# Tuning a nanobody against proteic killer suppression protein

The target is the bacterial proteic killer suppression protein.

Target sequence: MEIRFRHRKLANTVNSADLLERRYGPRIARAIRARLAILAAAANLADVPSTPPVRCHQLRADRDEQYAVDLVHPHRLVFEPDDDPIPRLPDGGIDRTRVTAIVVADILDYH

Starting nanobody, numbered sequentially along the chain: QVQLQESGGGLVQAGGSLRLSCAASGNTDSINMIGWYRQAPGKEREFVAAIFLTFITKYADSVKGRFTISRDNAKNTVYLQMNSLKPEDTAVYYCASGRRKYWGQGTQVTVSS

The two are predicted to dock like this:
């Protein structure tokens, strides 16, 4: 998929191996890079694994229509569809098979 | 708005090497994927290689092992190192960014036998 970052600071951090490793440590930094490679290689959002270790899933509540993939617990990489218009199923849900672009919103630390 | 400028094309003998550059300028803050495409006379434009960030690369099967894409974020420049060039690599090479929304003007690569 096509990927962009919502925030320049996050993009700059991910692009620097030293900065990424200093920010998150070597294990989480490797996971961030590995997940971004999986997302970039996927043809659409439905092709992103929903099984461990990636465990792509839709978020709820205040992050409705956002998705996450697991990094190293408790960290997750959060993103959303960037297609315009967002592809929809008849019931109004996101059609993941037609999502071909995403924007990375955040890397979160859930406890 | 992003502007892309290719350079480094030219005439080279088969088996030779060239290095193409794609310089990006303008509002590049959200542009994270840059790709190379080529168009030979009478053919459709085809994918060659792409780089996401500095470390995620993809290649067309026809160029794997011969071409290497790289990126220097400090210079906002993407490079295509082309080794073991063949006459069938002759084309105008374009760099593209965003969902191929922004294109350079192209640079001619000619590989003679």
């Amino acid at each position: 998929m096509e990927i962009r970052f919502r925030h320049r600071k996050l993009a700059n951090t991910v692009n620097s191996a030293d900065l990424l490793e200093r920010r998150y440590g070597p294990r989480i930094a490797r996971a961030i890079r590995a997940r971004l490679a999986i997302l970039a290689a996927a043809a659409n959002l439905a092709d992103v694994p929903s099984t461990p270790p990636v465990r792509c899933h839709q978020l709820r509540a205040d992050r409705d229509e956002q998705y996450a993939v697991d990094l190293v617990h408790p960290h997750r990489l959060v993103f959303e569809p960037d297609d315009d218009p967002i592809p929809r199923l008849p019931d109004g849900g996101i059609d993941r098979t037609r999502v071909t672009a995403i924007v990375v919103a955040d890397i979160l630390d859930y406890h | 708005q992003v502007q892309l400028q290719e350079s480094g094309g030219g005439l080279v003998q088969a088996g030779g090497s060239l290095r193409l550059s794609c310089a990006a300028s303008g509002n590049t803050d959200s542009i994270n994927m840059i790709g190379w495409y080529r168009q030979a006379p009478g053919k459709e434009r085809e994918f060659v290689a792409a780089i996401f960030l500095t470390f995620i690369t993809k290649y067309a099967d026809s160029v794997k092992g011969r071409f290497t894409i790289s990126r220097d974020n400090a210079k906002n420049t993407v490079y295509l190192q082309m080794n073991s060039l063949k006459p069938e690599d002759t084309a105008v090479y374009y760099c593209a960014s965003g969902r191929r929304k922004y294109w350079g003007q192209g640079t001619q690569v000619t590989v003679s036998s």

Every structure and binding outcome here is a computer model's prediction, and none comes from an experiment.

## Round 1: F52Y+L53E

The pair F52Y+L53E is computed to be strongly unfavorable relative to the starting design, our first incumbent. In the binder's CDR2 loop, F52 rests against target I3, F5, L36 and A40, while L53 meets target F5 and N15. The variant has no reliable placement on the target. Bringing a hydroxyl and a negative charge to this largely nonpolar patch is plausibly costly, but their effects cannot be separated.

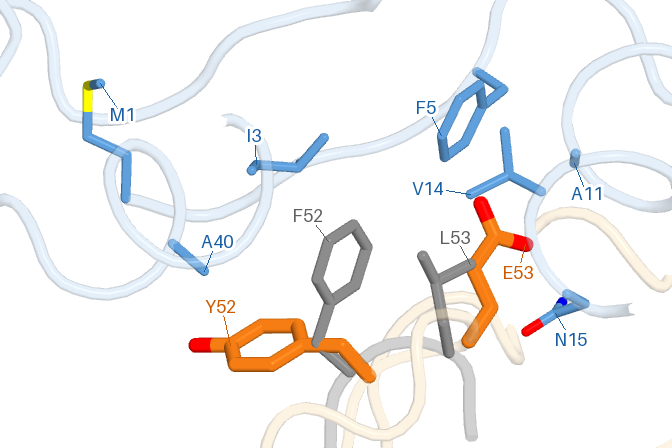
F52Y+L53E is laid onto the earlier pose near target I3, F5, N15 and A40, with old side chains gray, new ones orange and target residues blue. Here and below, any dashes link polar atoms that lie close in one sampled model; the text goes by what most predictions agree on, which may be fewer bonds.

## Round 2: M33F+L53I

M33F+L53I is computed to be unfavorable. Binder M33, in CDR1, only grazes target M1 and E2, while binder L53 lies against target F5 and N15. Both replacements are hydrophobic but differently shaped, and the predicted binding arrangement becomes uncertain. This round alone cannot say which mutation is responsible.

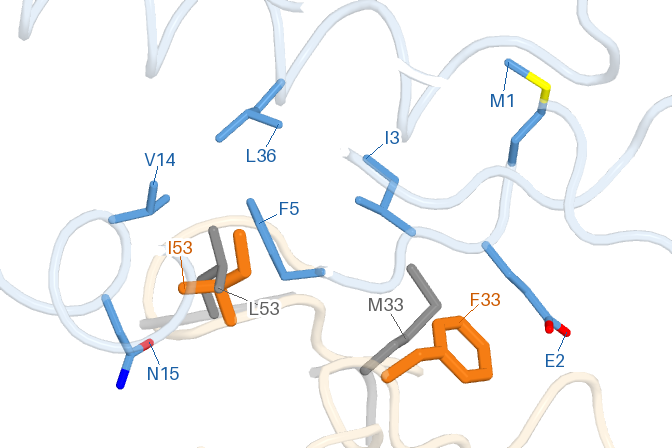
M33F+L53I is shown with target M1, E2, F5 and N15.

## Round 3: F55G+R99I

For F55G+R99I, the computed result is strongly unfavorable. Binder F55, in CDR2, covers target V14 and R33. Binder R99, in CDR3, lies along target E2 and A101, makes a backbone hydrogen bond to E2, and engages target D82 through a salt bridge and a hydrogen bond to its backbone. The variant gives up both an aromatic ring and a positive charge, and either loss could explain why it cannot be placed with confidence.

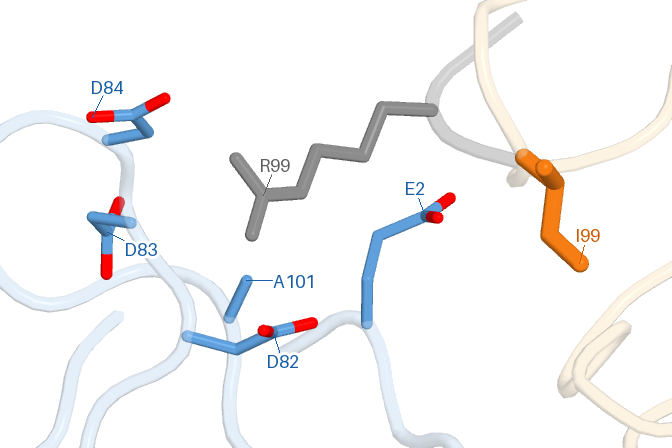
R99I is laid onto the earlier pose beside target E2, D82 and A101.

## Round 4: S30N

S30N is computed to be neutral, so the incumbent stays. This CDR1 serine only brushes target R4, and asparagine brushes target R4 and F5. Exchanging small polar side chains at the edge of the interface seems to matter little.

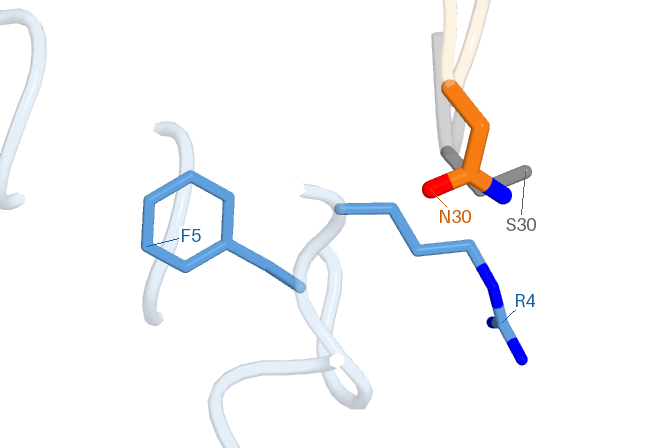
S30N appears next to target R4 and F5.

## Round 5: T54S

With T54S, the computed outcome is essentially unchanged, and threonine is kept. Binder T54 in CDR2 makes a backbone hydrogen bond to target N15. Serine retains it and adds another hydrogen bond to N15, while binder F52 loses touch with target A40. An added hydrogen bond need not improve a design, since polar groups must give up water to form it.

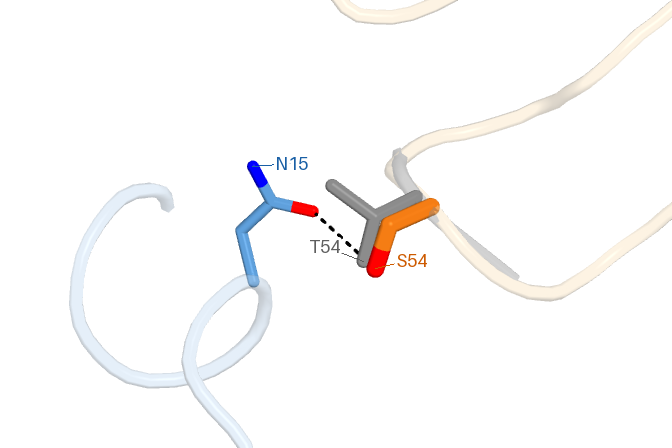
T54S is drawn with target N15.

## Round 6: L53Y+I56L

Together, L53Y+I56L are computed to be unfavorable. In the incumbent's CDR2, L53 contacts target F5 and N15, and I56 sits on the target helix bearing L36 and A37. Tyrosine adds bulk, and leucine moves a branch point. Either could disturb a close fit, but the variant's pose is too uncertain to tell.

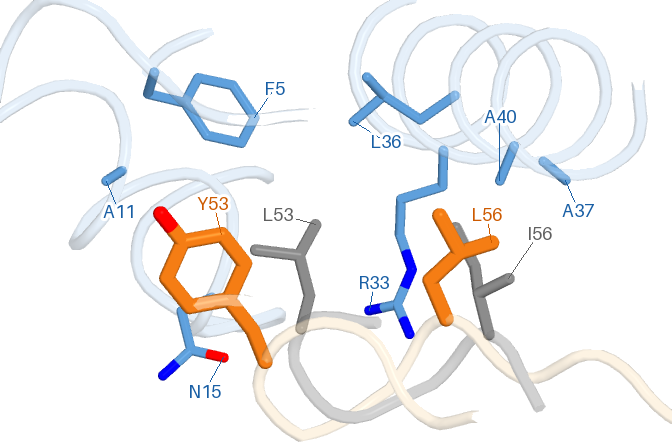
L53Y+I56L is shown among target F5, N15, L36 and A37.

## Round 7: R99Y

The mutation R99Y is computed to make little difference and is not adopted. Tyrosine still lies against target E2 and A101 and hydrogen bonds to target D82, although the salt bridge and the backbone hydrogen bond to E2 are gone. In this background, a large side chain with a hydrogen bond donor can apparently stand in for a charged one.

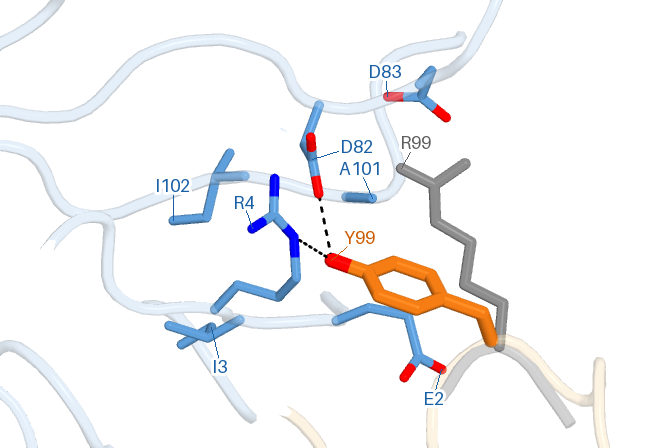
R99Y is pictured with target E2, D82 and A101.

## Round 8: L53I

On its own, L53I is computed to be unfavorable. Leucine's packing against target F5 and N15 gives way to an uncertain pose, so this part of round 2 is harmful even without M33F. Isoleucine has the same size as leucine but branches nearer the backbone, which suggests that the site is sensitive to shape.

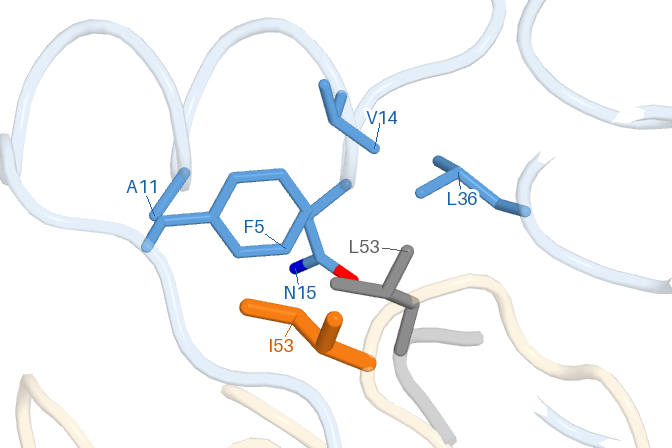
L53I is shown near target F5, V14 and N15.

## Round 9: F55Q

F55Q is computed to be strongly unfavorable. The incumbent's ring lies against target V14 and R33, whereas the glutamine variant finds no dependable pose. A flat aromatic face suits both a valine and the long side chain of an arginine, and flexible, polar glutamine is probably a poor substitute. Losing this ring may also have contributed in round 3.

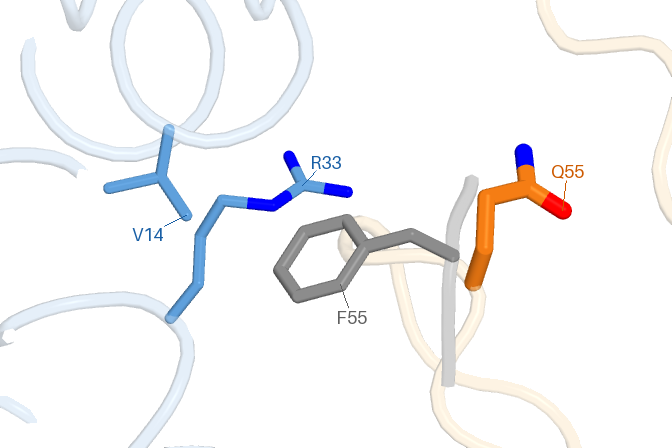
F55Q is drawn beside target V14 and R33.

## Round 10: N32D+R99K

The combination N32D+R99K is computed to be favorable and becomes the incumbent. Binder N32 in CDR1 only skims target I3, R4 and F5. Aspartate there packs against R4, hydrogen bonds to the backbone of F5 and forms a salt bridge with target R8. Binder K99 keeps arginine's contacts with target E2, D82 and A101.

Elsewhere, binder D29 gains a backbone hydrogen bond to target R8, binder M33 settles against target E2 and binder T54 against target N15, while binder F52 loses target A40. The new contacts point toward the aspartate, whose charge complements the nearby arginines, but the credit belongs to the pair because they change together.

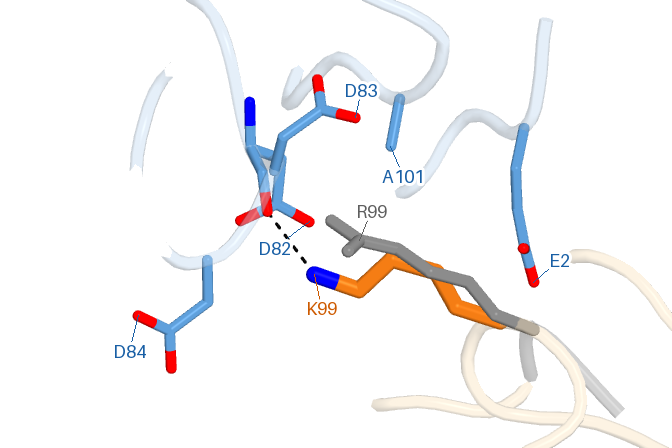
R99K is shown with target E2, D82 and A101.

## Round 11: D32P

Against the new incumbent, D32P is computed to be strongly unfavorable. Proline touches target R4 and F5 but loses the hydrogen bond to the F5 backbone and the salt bridge to target R8. Binder D29 also loses its backbone hydrogen bond to R8, and binder K99 its packing with target A101. Packing alone seems unable to replace the polar contacts, and proline's rigid backbone may strain the loop as well.

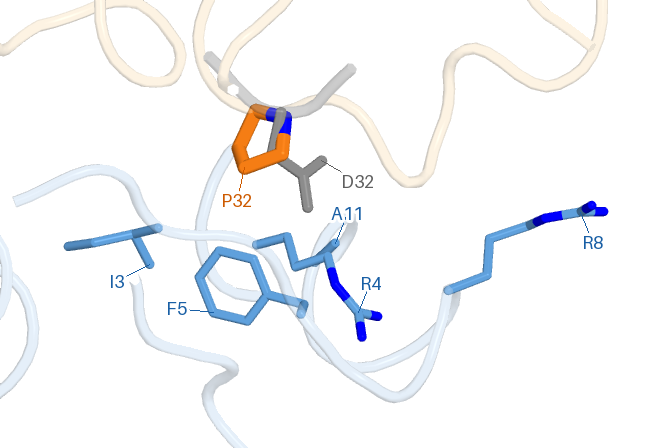
D32P appears alongside target R4, F5 and R8.

## Round 12: D32S

The computed effect of D32S is unfavorable. Serine keeps none of aspartate's contacts with target R4, F5 and R8, and the backbone hydrogen bond from binder D29 to R8 again disappears. Since serine lacks proline's backbone restrictions, this is cleaner evidence that the carboxylate itself is useful.

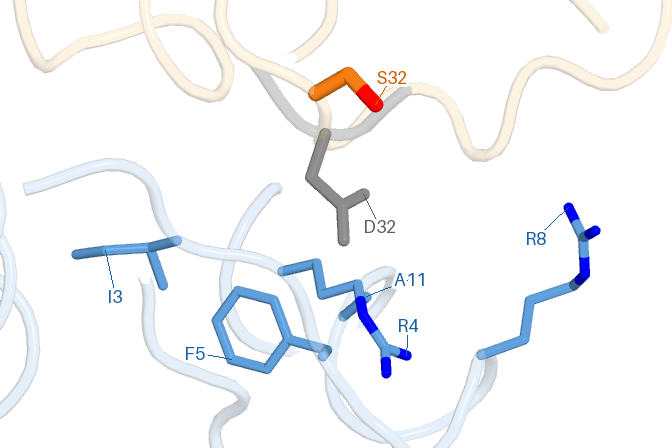
D32S is pictured near target R4, F5 and R8.

## Round 13: K99Y

K99Y is computed to be unfavorable. Tyrosine keeps the backbone hydrogen bond to target E2, lies against target E2, D82 and A101, and hydrogen bonds to D82, but it forms no salt bridge. Recall that tyrosine matches arginine in round 7, so lost charge cannot be the whole explanation. Lysine may suit the site better than arginine does, or the charge may matter more once binder D32 is present.

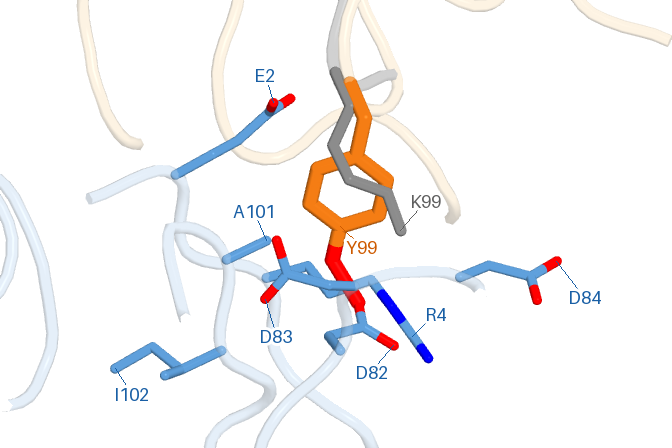
K99Y is drawn with target E2, D82 and A101.

## Round 14: S30G

S30G is computed to be favorable, and it joins N32D+R99K in the incumbent. Binder S30 has no persistent target contact at this stage, and glycine only grazes target R4, so the contacts do not explain the gain. Glycine may allow CDR1 a backbone shape less accessible to serine or to the asparagine of round 4.

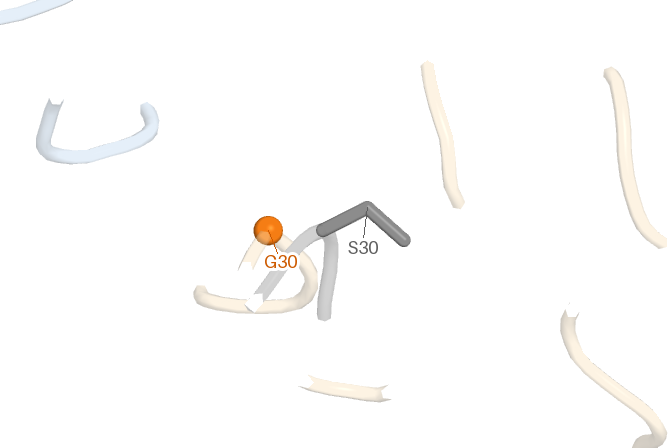
S30G is shown with no target residue close enough to be drawn.

## Round 15: F55Y+I56F

For F55Y+I56F, the computed outcome is unfavorable. At binder position 55, tyrosine keeps target R33 but loses target V14. At position 56, phenylalanine keeps target A37 and trades target L36 for A40 and A41. Both side chains grow, and both leave a branched hydrophobic partner, a loss the alanines may not repay. Neither mutation can be blamed individually.

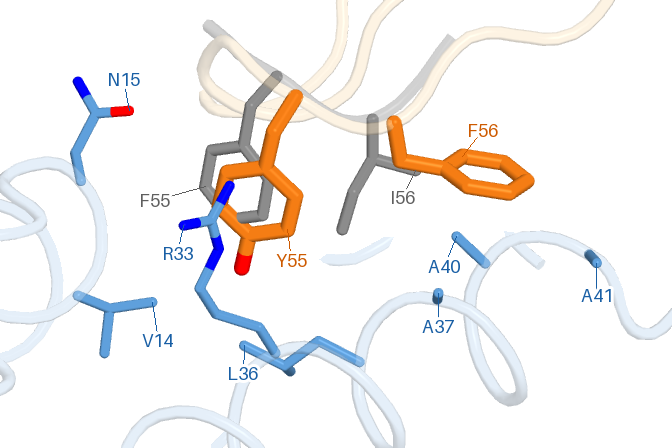
F55Y+I56F is shown among target V14, R33, L36, A37, A40 and A41.

## Round 16: F52L

The substitution F52L is computed to be favorable and is carried forward. The incumbent's F52 contacts target I3, F5 and L36, whereas leucine contacts only I3. Meanwhile, binder D32 gains packing against target F5. The smaller hydrophobic side chain may let neighboring parts of the binder seat better, a reminder that a residue can lose contacts while the design improves.

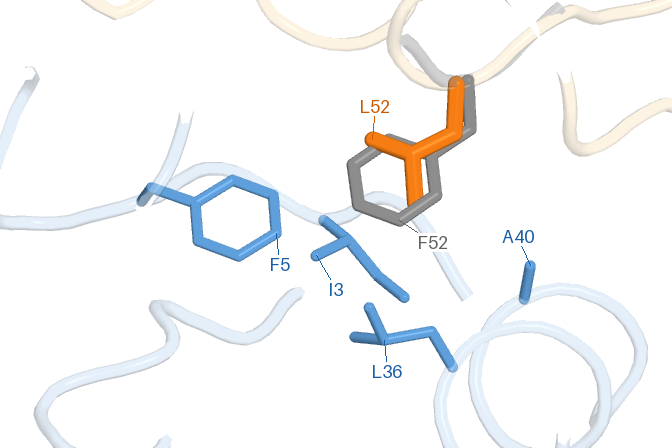
F52L appears with target I3, F5, L36 and A40.

## Round 17: L53Y

L53Y is computed to be strongly unfavorable. Binder L53 now lies against target F5, V14 and N15, and tyrosine exchanges V14 for target A11. Binder T54 loses its hydrogen bonds to N15, and binder D32 its packing against F5. The larger ring probably displaces its neighbors, which would also fit the outcome of round 6.

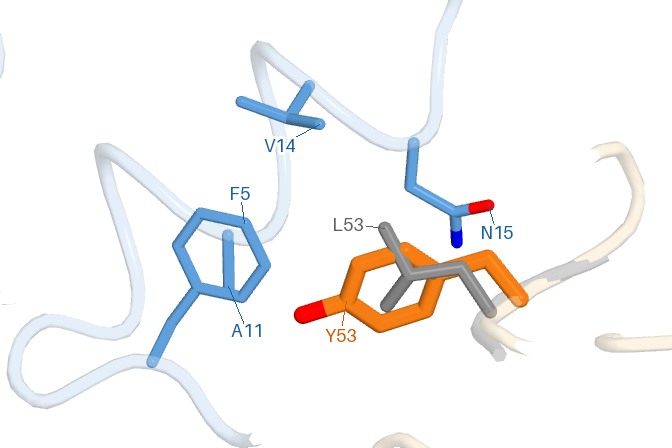
L53Y is drawn beside target F5, A11, V14 and N15.

## The final design and what this target wants

The best design is the incumbent from round 16, carrying S30G+N32D+F52L+R99K. It is computed to be far more favorable than the start, and its interface is predicted with confidence.

Final sequence: QVQLQESGGGLVQAGGSLRLSCAASGNTDGIDMIGWYRQAPGKEREFVAAILLTFITKYADSVKGRFTISRDNAKNTVYLQMNSLKPEDTAVYYCASGKRKYWGQGTQVTVSS

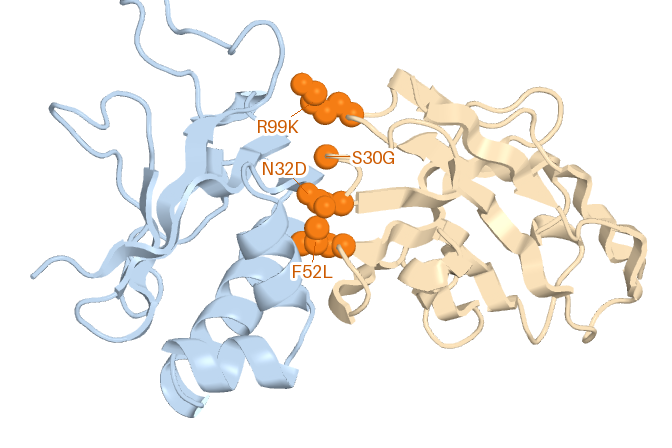
The whole final complex is shown with the target pale blue, the binder pale orange and the side chains that differ from the start as orange spheres.

The predictions favor a closely fitted hydrophobic CDR2. That means leucine at binder position 52 against target I3, leucine at 53 against target F5, V14 and N15, phenylalanine at 55 against target V14, N15 and R33, and isoleucine at 56 against target L36 and A37. The evidence for position 56 is weaker, as it never changes alone. Position 54 hydrogen bonds to target N15, and threonine and serine fare alike there in the starting background.

In the other loops, the predictions favor complementary charges and backbone hydrogen bonds. Binder D32 pairs with target R8 and bonds to the backbone of target F5. Binder K99 pairs with target D82, while binder G98 and K99 make backbone hydrogen bonds to target E2, which binder M33 also touches. Glycine is preferred at binder position 30 despite making almost no contact.

The predictions argue against isoleucine or tyrosine at binder position 53, glutamine in place of the ring at 55, serine or proline at 32, and tyrosine in place of lysine at 99. At position 53 especially, they favor preserving the side chain's shape as well as its hydrophobic character.